Researcher: The target is a DUF4825 domain-containing protein from Macrococcus: MKIGGPPVNKLLIAITILLLSACGQQKVDNVDSLWKHKTEYVGDNSKVINILSEAGAKDIGDYKIKIESDKKPYGLKVNYENVKDMDPEQLEKLAAVTMGLVGNLERMQINADGKDYDYTIDEINKKFNKDVKDLSKDKQKLKSFLEK

The starting nanobody is: QVQLVETGGGLVQPGGSLRLSCTASGFSFGRYSMNWVRQAPGKGLEWLSGISSDGGSTYYADSVKGRFTISRDNAKNTLYLQMNSLQPDDTAVYFCAKRFFTFLGVPVEDDKPDYWGQGTQVTVSS

In silico complex, binder last:
């Protein structure tokens, strides 16, 4: 291993304490937390991970991410290692919230149960019949989107 | 070409302070969260601290919380680590990084190769 570029392999303090609580309370808190973590850039790893967590990514299973920000269109991969409960509608909503709250994110791929689910911003906007980028511009729109 | 250059290391006595700098070039520094990590002799990498792209959110490992302060100046493409109350266990090579291993239990990769500078040596000794 060359000095100056060693691989990442150390357990960090970011041990996730899985908080299991009443769904209604989580959704109310999620609106404020999601709004707080909106960001213009997919390279903002900490905010992107908070968005995914608060949008329900951990309810589906354990996952890792890969940020694809070298060239446009900027992307995000979410790779599930173990799927607990998979609902394709939940994946679509996760993609919509994430692309809506991350300004320069234009595509996502979610790998679950050996399948790739590919989303572009245009496909998501068509699916939900709205511009999901508006979720980062109007907190009430975010709240209404999450309540559906 | 992405470059990260760490400076500010050196020899200090226990209880002393140092301020590390990391100057970035070859990418849009202000669009990325940034991190400090270290590698003590014969040990693996240890994540110390992270900061959001706009500097508004900061994160610390328990081992350094209260002693180290991360900050950034996006106008200068520079990341900082103020280290106070240094102890011998803080002896390590310190690196800045734009990608990090794990945050909130989620492993993170980037589509670019990991770019690390040479690091800067911090030695805490009597």

How does it sit, numbering each chain sequentially?

Modeller: All the structures and binding outcomes here are computed, not measured. The binder's CDR1 and CDR2 meet the target loop containing Y41, G43 and D44, and the helix that follows. CDR3 covers I49 on that helix and pairs its backbone with a target strand at I65 and I67. This design is our first parent, and each trial compares one swap with the parent, the best design so far.

Researcher: In CDR2, S53 rests against target D44, hydrogen-bonding through both side chain and backbone. Can I order S53G without worrying about losing binding?

Modeller: No, predicted binding drops. Glycine keeps only the backbone bond to D44. The binder shifts, gaining some hydrogen bonds elsewhere but losing one between its Y32 and target S69. The serine hydroxyl probably helps anchor it, so S53 stays.

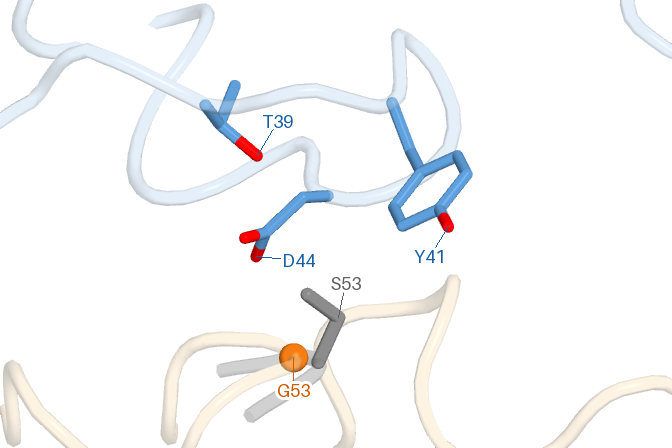
S53G near target T39, Y41 and D44, with the old side chain gray, the new one orange and target residues blue. Each close-up shows one of several predicted models, with close polar atoms joined by dashes; a bond that most other predictions lack is treated as absent in the text.

Researcher: V106 in CDR3 nestles against target I49, Y63, K64 and I65. Does V106Y strengthen the binder's hold?

Modeller: No, modelled binding gets far weaker. The variant cannot be placed reliably, so its contacts are unknown. Tyrosine may be too large for the space between the target's helix and strand.

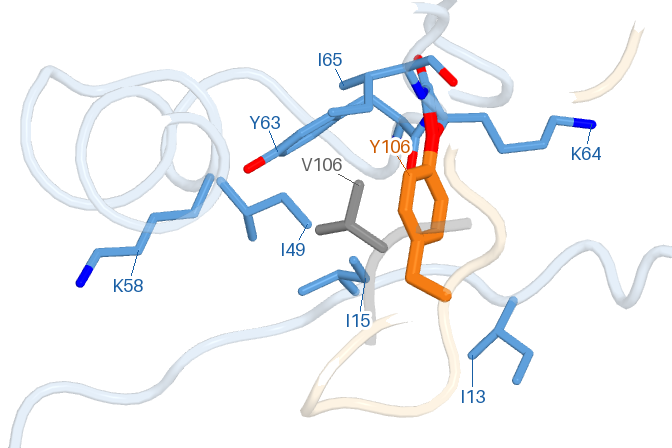
V106Y with target I13, I15, I49, K58, Y63, K64 and I65.

Researcher: D111 in CDR3 hydrogen-bonds to the target backbone at I67 and D70, and lies against E68 and D70. What's the binding outcome of D111K?

Modeller: No meaningful shift is predicted, and the parent stays. The binder moves, and the lysine finds no lasting partner. The contacts don't explain why that costs so little.

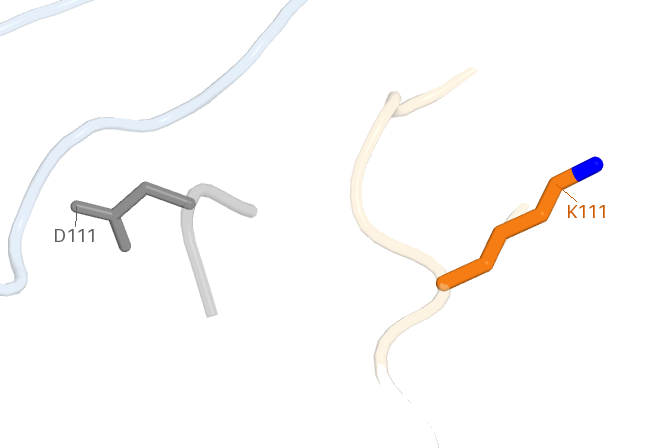
D111K, with the old binder overlaid on the new pose and no target residue close enough to draw.

Researcher: G56 in CDR2 has no stable contact with the target. Before I put G56D on the order sheet, does it hurt binding?

Modeller: No, it is predicted to help, and G56D joins the parent. The aspartate forms a salt bridge with target K47, which already pairs with binder D54. More negative charge around that lysine probably outweighs a drawback of the shifted pose, which puts binder D54 near the similarly charged target D44.

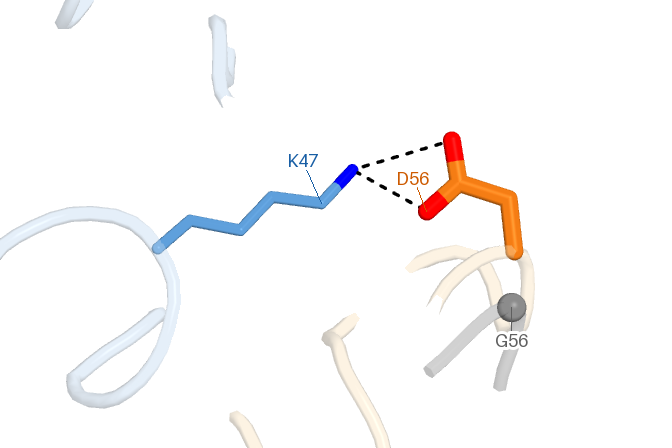
G56D beside target K47.

Researcher: In this parent, binder V106 touches target I49, Y63 and I65. Can I order V106F without losing binding?

Modeller: No, expect a steep drop. Phenylalanine settles nowhere on the target, and the binder moves. Its L104 leaves target I49, while its P107 and E109 lose backbone bonds to target I65 and I67, respectively. Both aromatics fare badly, which suggests the trouble is ring bulk rather than tyrosine's hydroxyl.

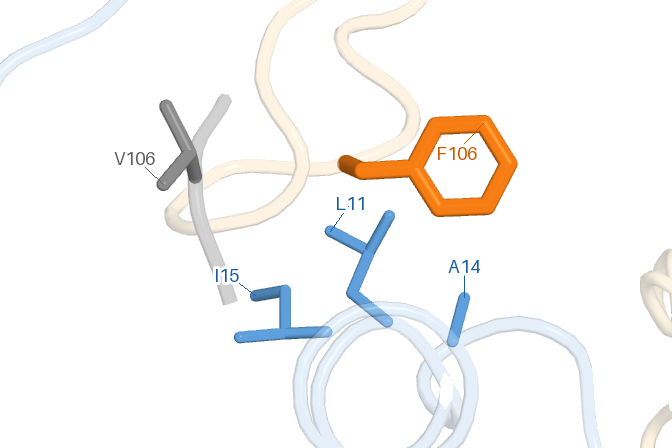
V106F with target L11, A14 and I15, the old binder overlaid on the new pose.

Researcher: R99 in CDR3 only grazes target N45. Does R99I tighten the hold?

Modeller: No, computed binding stays roughly where it was, so R99 remains. Isoleucine brushes target I13 and N45. In the altered pose, binder V2 and W116 meet target I3 and P6, while binder S33 loses its packing against target D44 and its bond to the N45 backbone. The gains and losses may cancel.

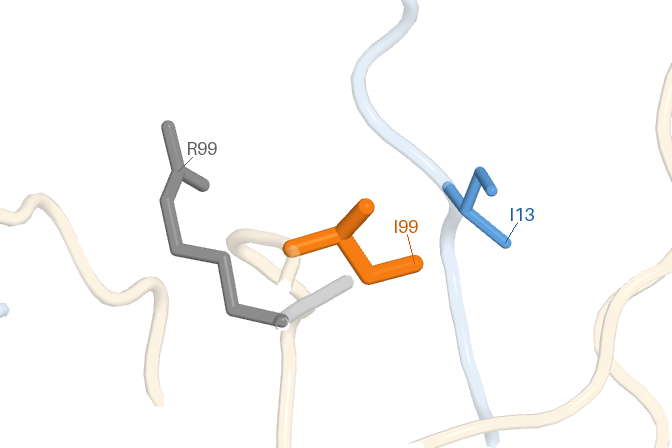
R99I with target I13, the old binder overlaid on the new pose.

Researcher: L104 in CDR3 leans on target I49. What does L104G do to binding?

Modeller: Nothing appreciable in the prediction, so the parent is unchanged. The pose shifts, glycine just skims target K58, and binder V106 loses touch with target I65. Leucine apparently adds little here.

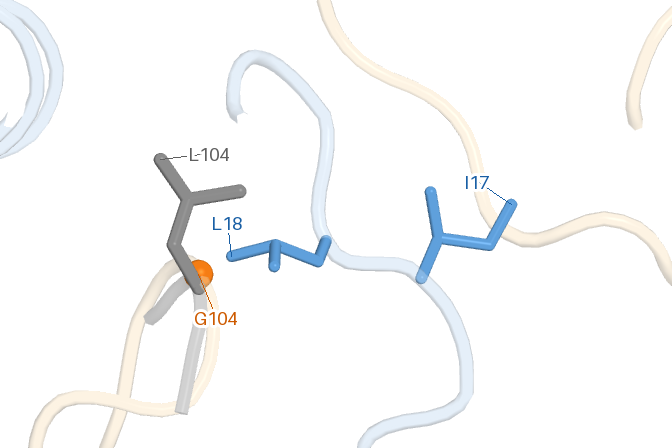
L104G with target I17 and L18, the old binder overlaid on the new pose.

Researcher: So binder L104 still sits against target I49. Before I order L104M, does it hurt binding?

Modeller: No, predicted binding improves, and L104M is carried forward. Methionine keeps the I49 contact and also reaches target N50, although binder V106 again leaves target I65. Its flexible, unbranched chain may fit along the helix, adding something that neither leucine nor glycine provides.

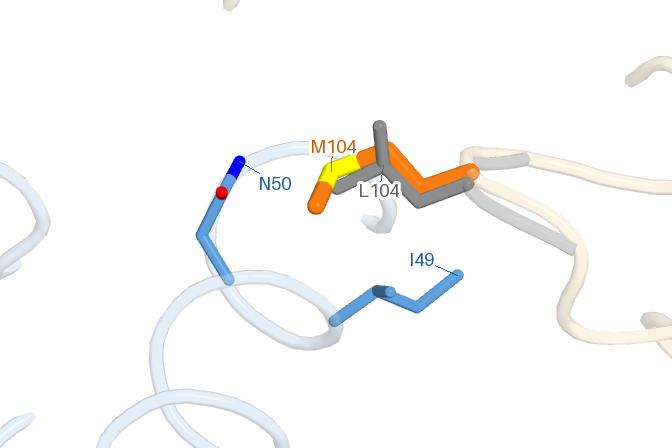
L104M beside target I49 and N50.

Researcher: Y59 in CDR2 lies against target S46 and now hydrogen-bonds to target N50. Can I order Y59T without worry?

Modeller: No, binding is expected to fall sharply. Threonine makes no consistent contact with the target. It has a hydroxyl too, but is probably too short to reach the helix as tyrosine does.

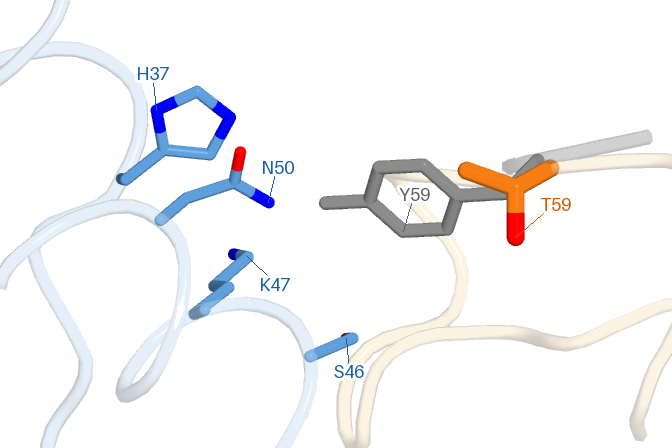
Y59T with target H37, S46, K47 and N50.

Researcher: E109 in CDR3 runs alongside target K64 and K66, with a backbone bond to target I65. Does E109M strengthen binding?

Modeller: No, it weakens in the prediction. Methionine still touches K66 and makes backbone bonds to target I65 and I67, but the K64 contact goes. Since the strand pairing survives, the likely cost is removing a negative charge beside those lysines, even though the parent shows no salt bridge there.

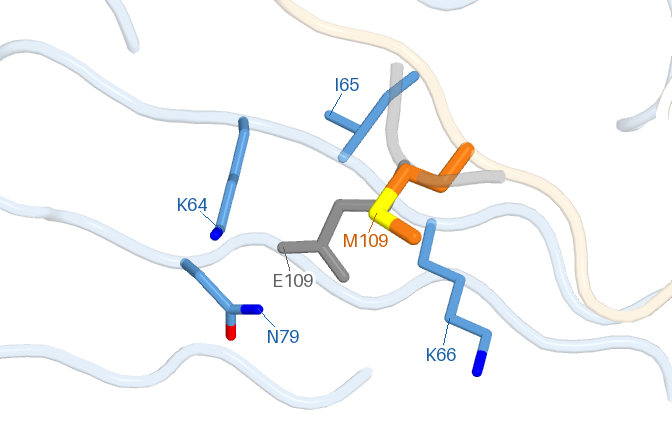
E109M with target K64, I65, K66 and N79.

Researcher: F103 in CDR3 covers target S46 and I49. What's the binding outcome of F103D?

Modeller: A large predicted reduction. Aspartate holds no contact with the target, and a new hydrogen bond from binder R99 to target S69 doesn't compensate. A short, charged group is presumably a poor substitute for a ring that shields nonpolar I49 from water.

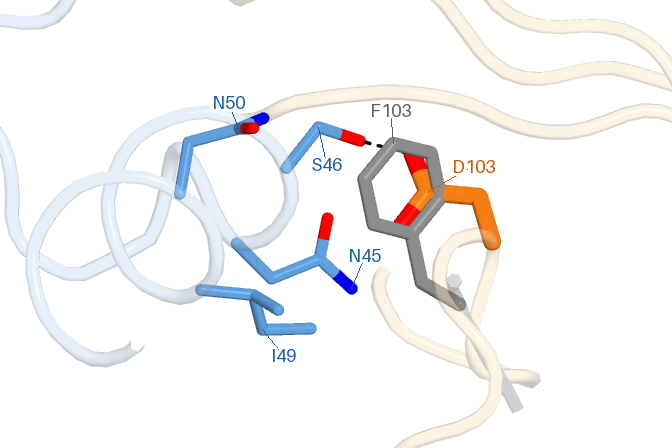
F103D with target N45, S46, I49 and N50.

Researcher: R31 in CDR1 rests on target Y41. Before R31G goes on the order sheet, does it hurt binding?

Modeller: Yes, modelled binding suffers badly. Glycine makes only glancing contact with target Y41, G43 and D44. Binder S33 gains a bond to the G43 backbone, but binder Y59 loses its bond to target N50. Arginine's long side chain probably supplies useful surface against the aromatic ring, and glycine may also loosen CDR1.

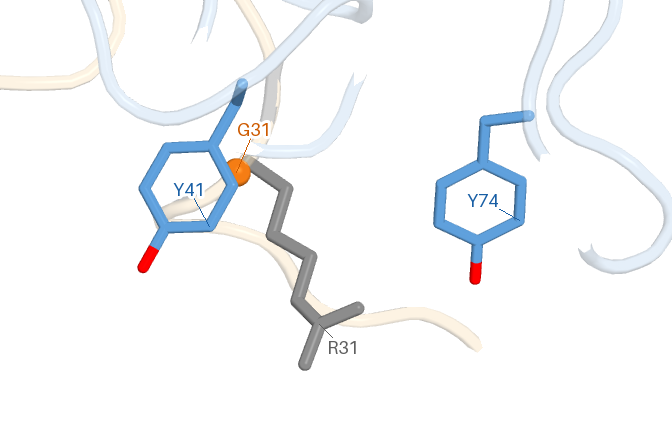
R31G with target Y41 and Y74.

Researcher: S33 in CDR1 touches target D44 and hydrogen-bonds to the side chain and backbone of target N45. Can I order S33T without losing binding?

Modeller: Yes, binding is predicted to improve, and S33T enters the parent. Threonine sits against target D44 and S46, hydrogen-bonding to their side chains and to the backbone of N45 and S46. Binder R31 gains a backbone bond to D44, and binder D54 no longer crowds that negative charge. The added methyl may fill space while orienting the hydroxyl.

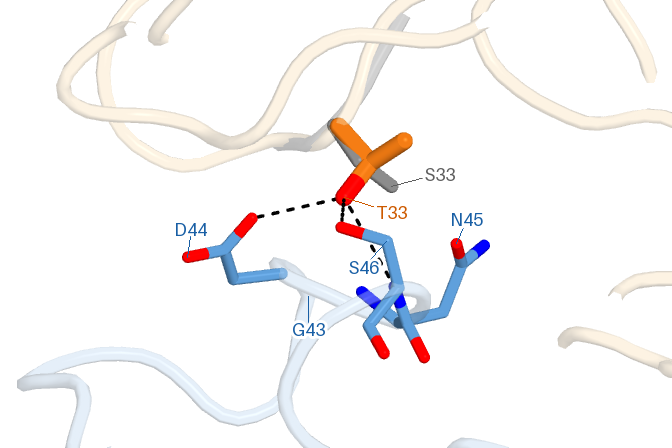
S33T with target G43, D44, N45 and S46.

Researcher: P107 in CDR3 contacts target K64 and pairs with the backbone of target I65. Does P107R strengthen the hold?

Modeller: No, computed binding gets weaker. Arginine preserves those contacts, and the shifted pose even adds some for binder T33 and V106. However, it lands near target K2, so charge repulsion may be the cost, perhaps along with losing proline's rigidity.

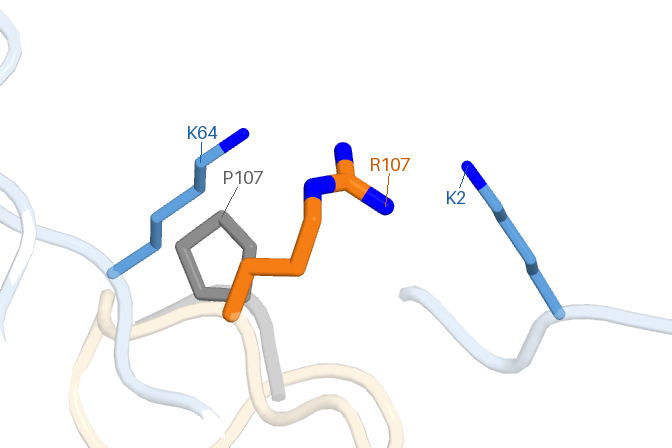
P107R with target K2 and K64, the old binder overlaid on the new pose.

Researcher: T102 in CDR3 has no regular partner on the target. What's the binding outcome of T102Y?

Modeller: No meaningful shift is expected, so T102 stays. Tyrosine doesn't engage the target either, suggesting that this side chain contributes little to the interface.

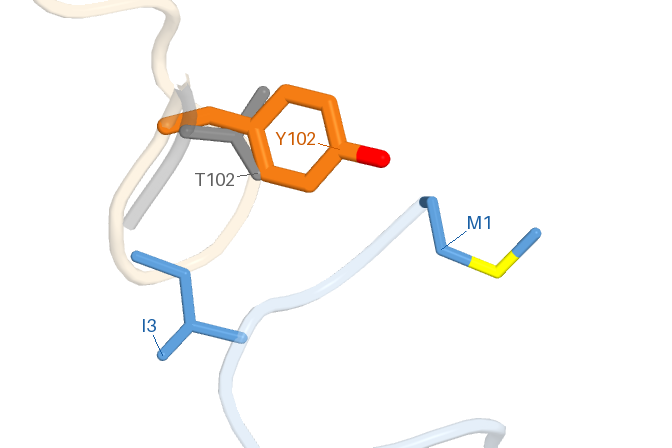
T102Y with target M1 and I3, the old binder overlaid on the new pose.

Researcher: Which design comes out best overall?

Modeller: The one carrying S33T, G56D and L104M. It is predicted to bind far better than the start, and its interface is modelled with confidence.

Its sequence is: QVQLVETGGGLVQPGGSLRLSCTASGFSFGRYTMNWVRQAPGKGLEWLSGISSDGDSTYYADSVKGRFTISRDNAKNTLYLQMNSLQPDDTAVYFCAKRFFTFMGVPVEDDKPDYWGQGTQVTVSS

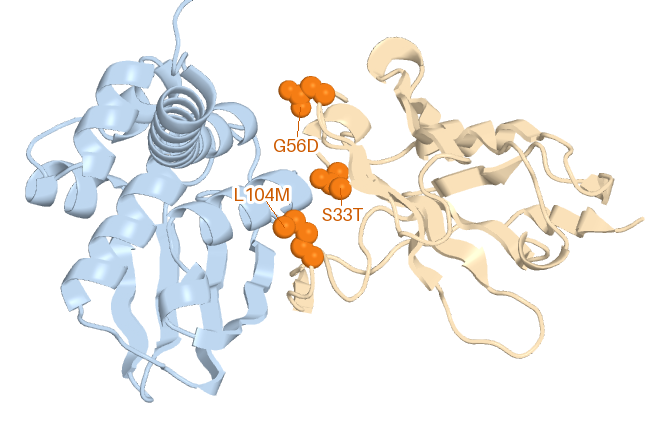
The final complex, with the target pale blue, the binder pale orange and the side chains from S33T, G56D and L104M as orange spheres.

Researcher: What does this target want from a binder?

Modeller: Along the target's Y41 to S46 stretch, the predictions favor a long arginine at binder position 31 and small hydroxyl side chains, threonine at 33 and serine at 53. Target K47 is best served by acidic partners at 54 and 56. The helix face formed by target S46, I49 and N50 suits aromatics at binder 59 and 103, flexible methionine at 104 and compact valine at 106. Along the target strand, the predictions favor CDR3 backbone pairing, with proline at 107 and glutamate at 109 beside the target's lysines.

They argue against aromatic bulk at binder 106, glycine at 31 or 53, a short side chain at 59, an acid at 103, arginine at 107 and methionine in place of the acid at 109. The swaps tried at 99, 102 and 111 make little predicted difference.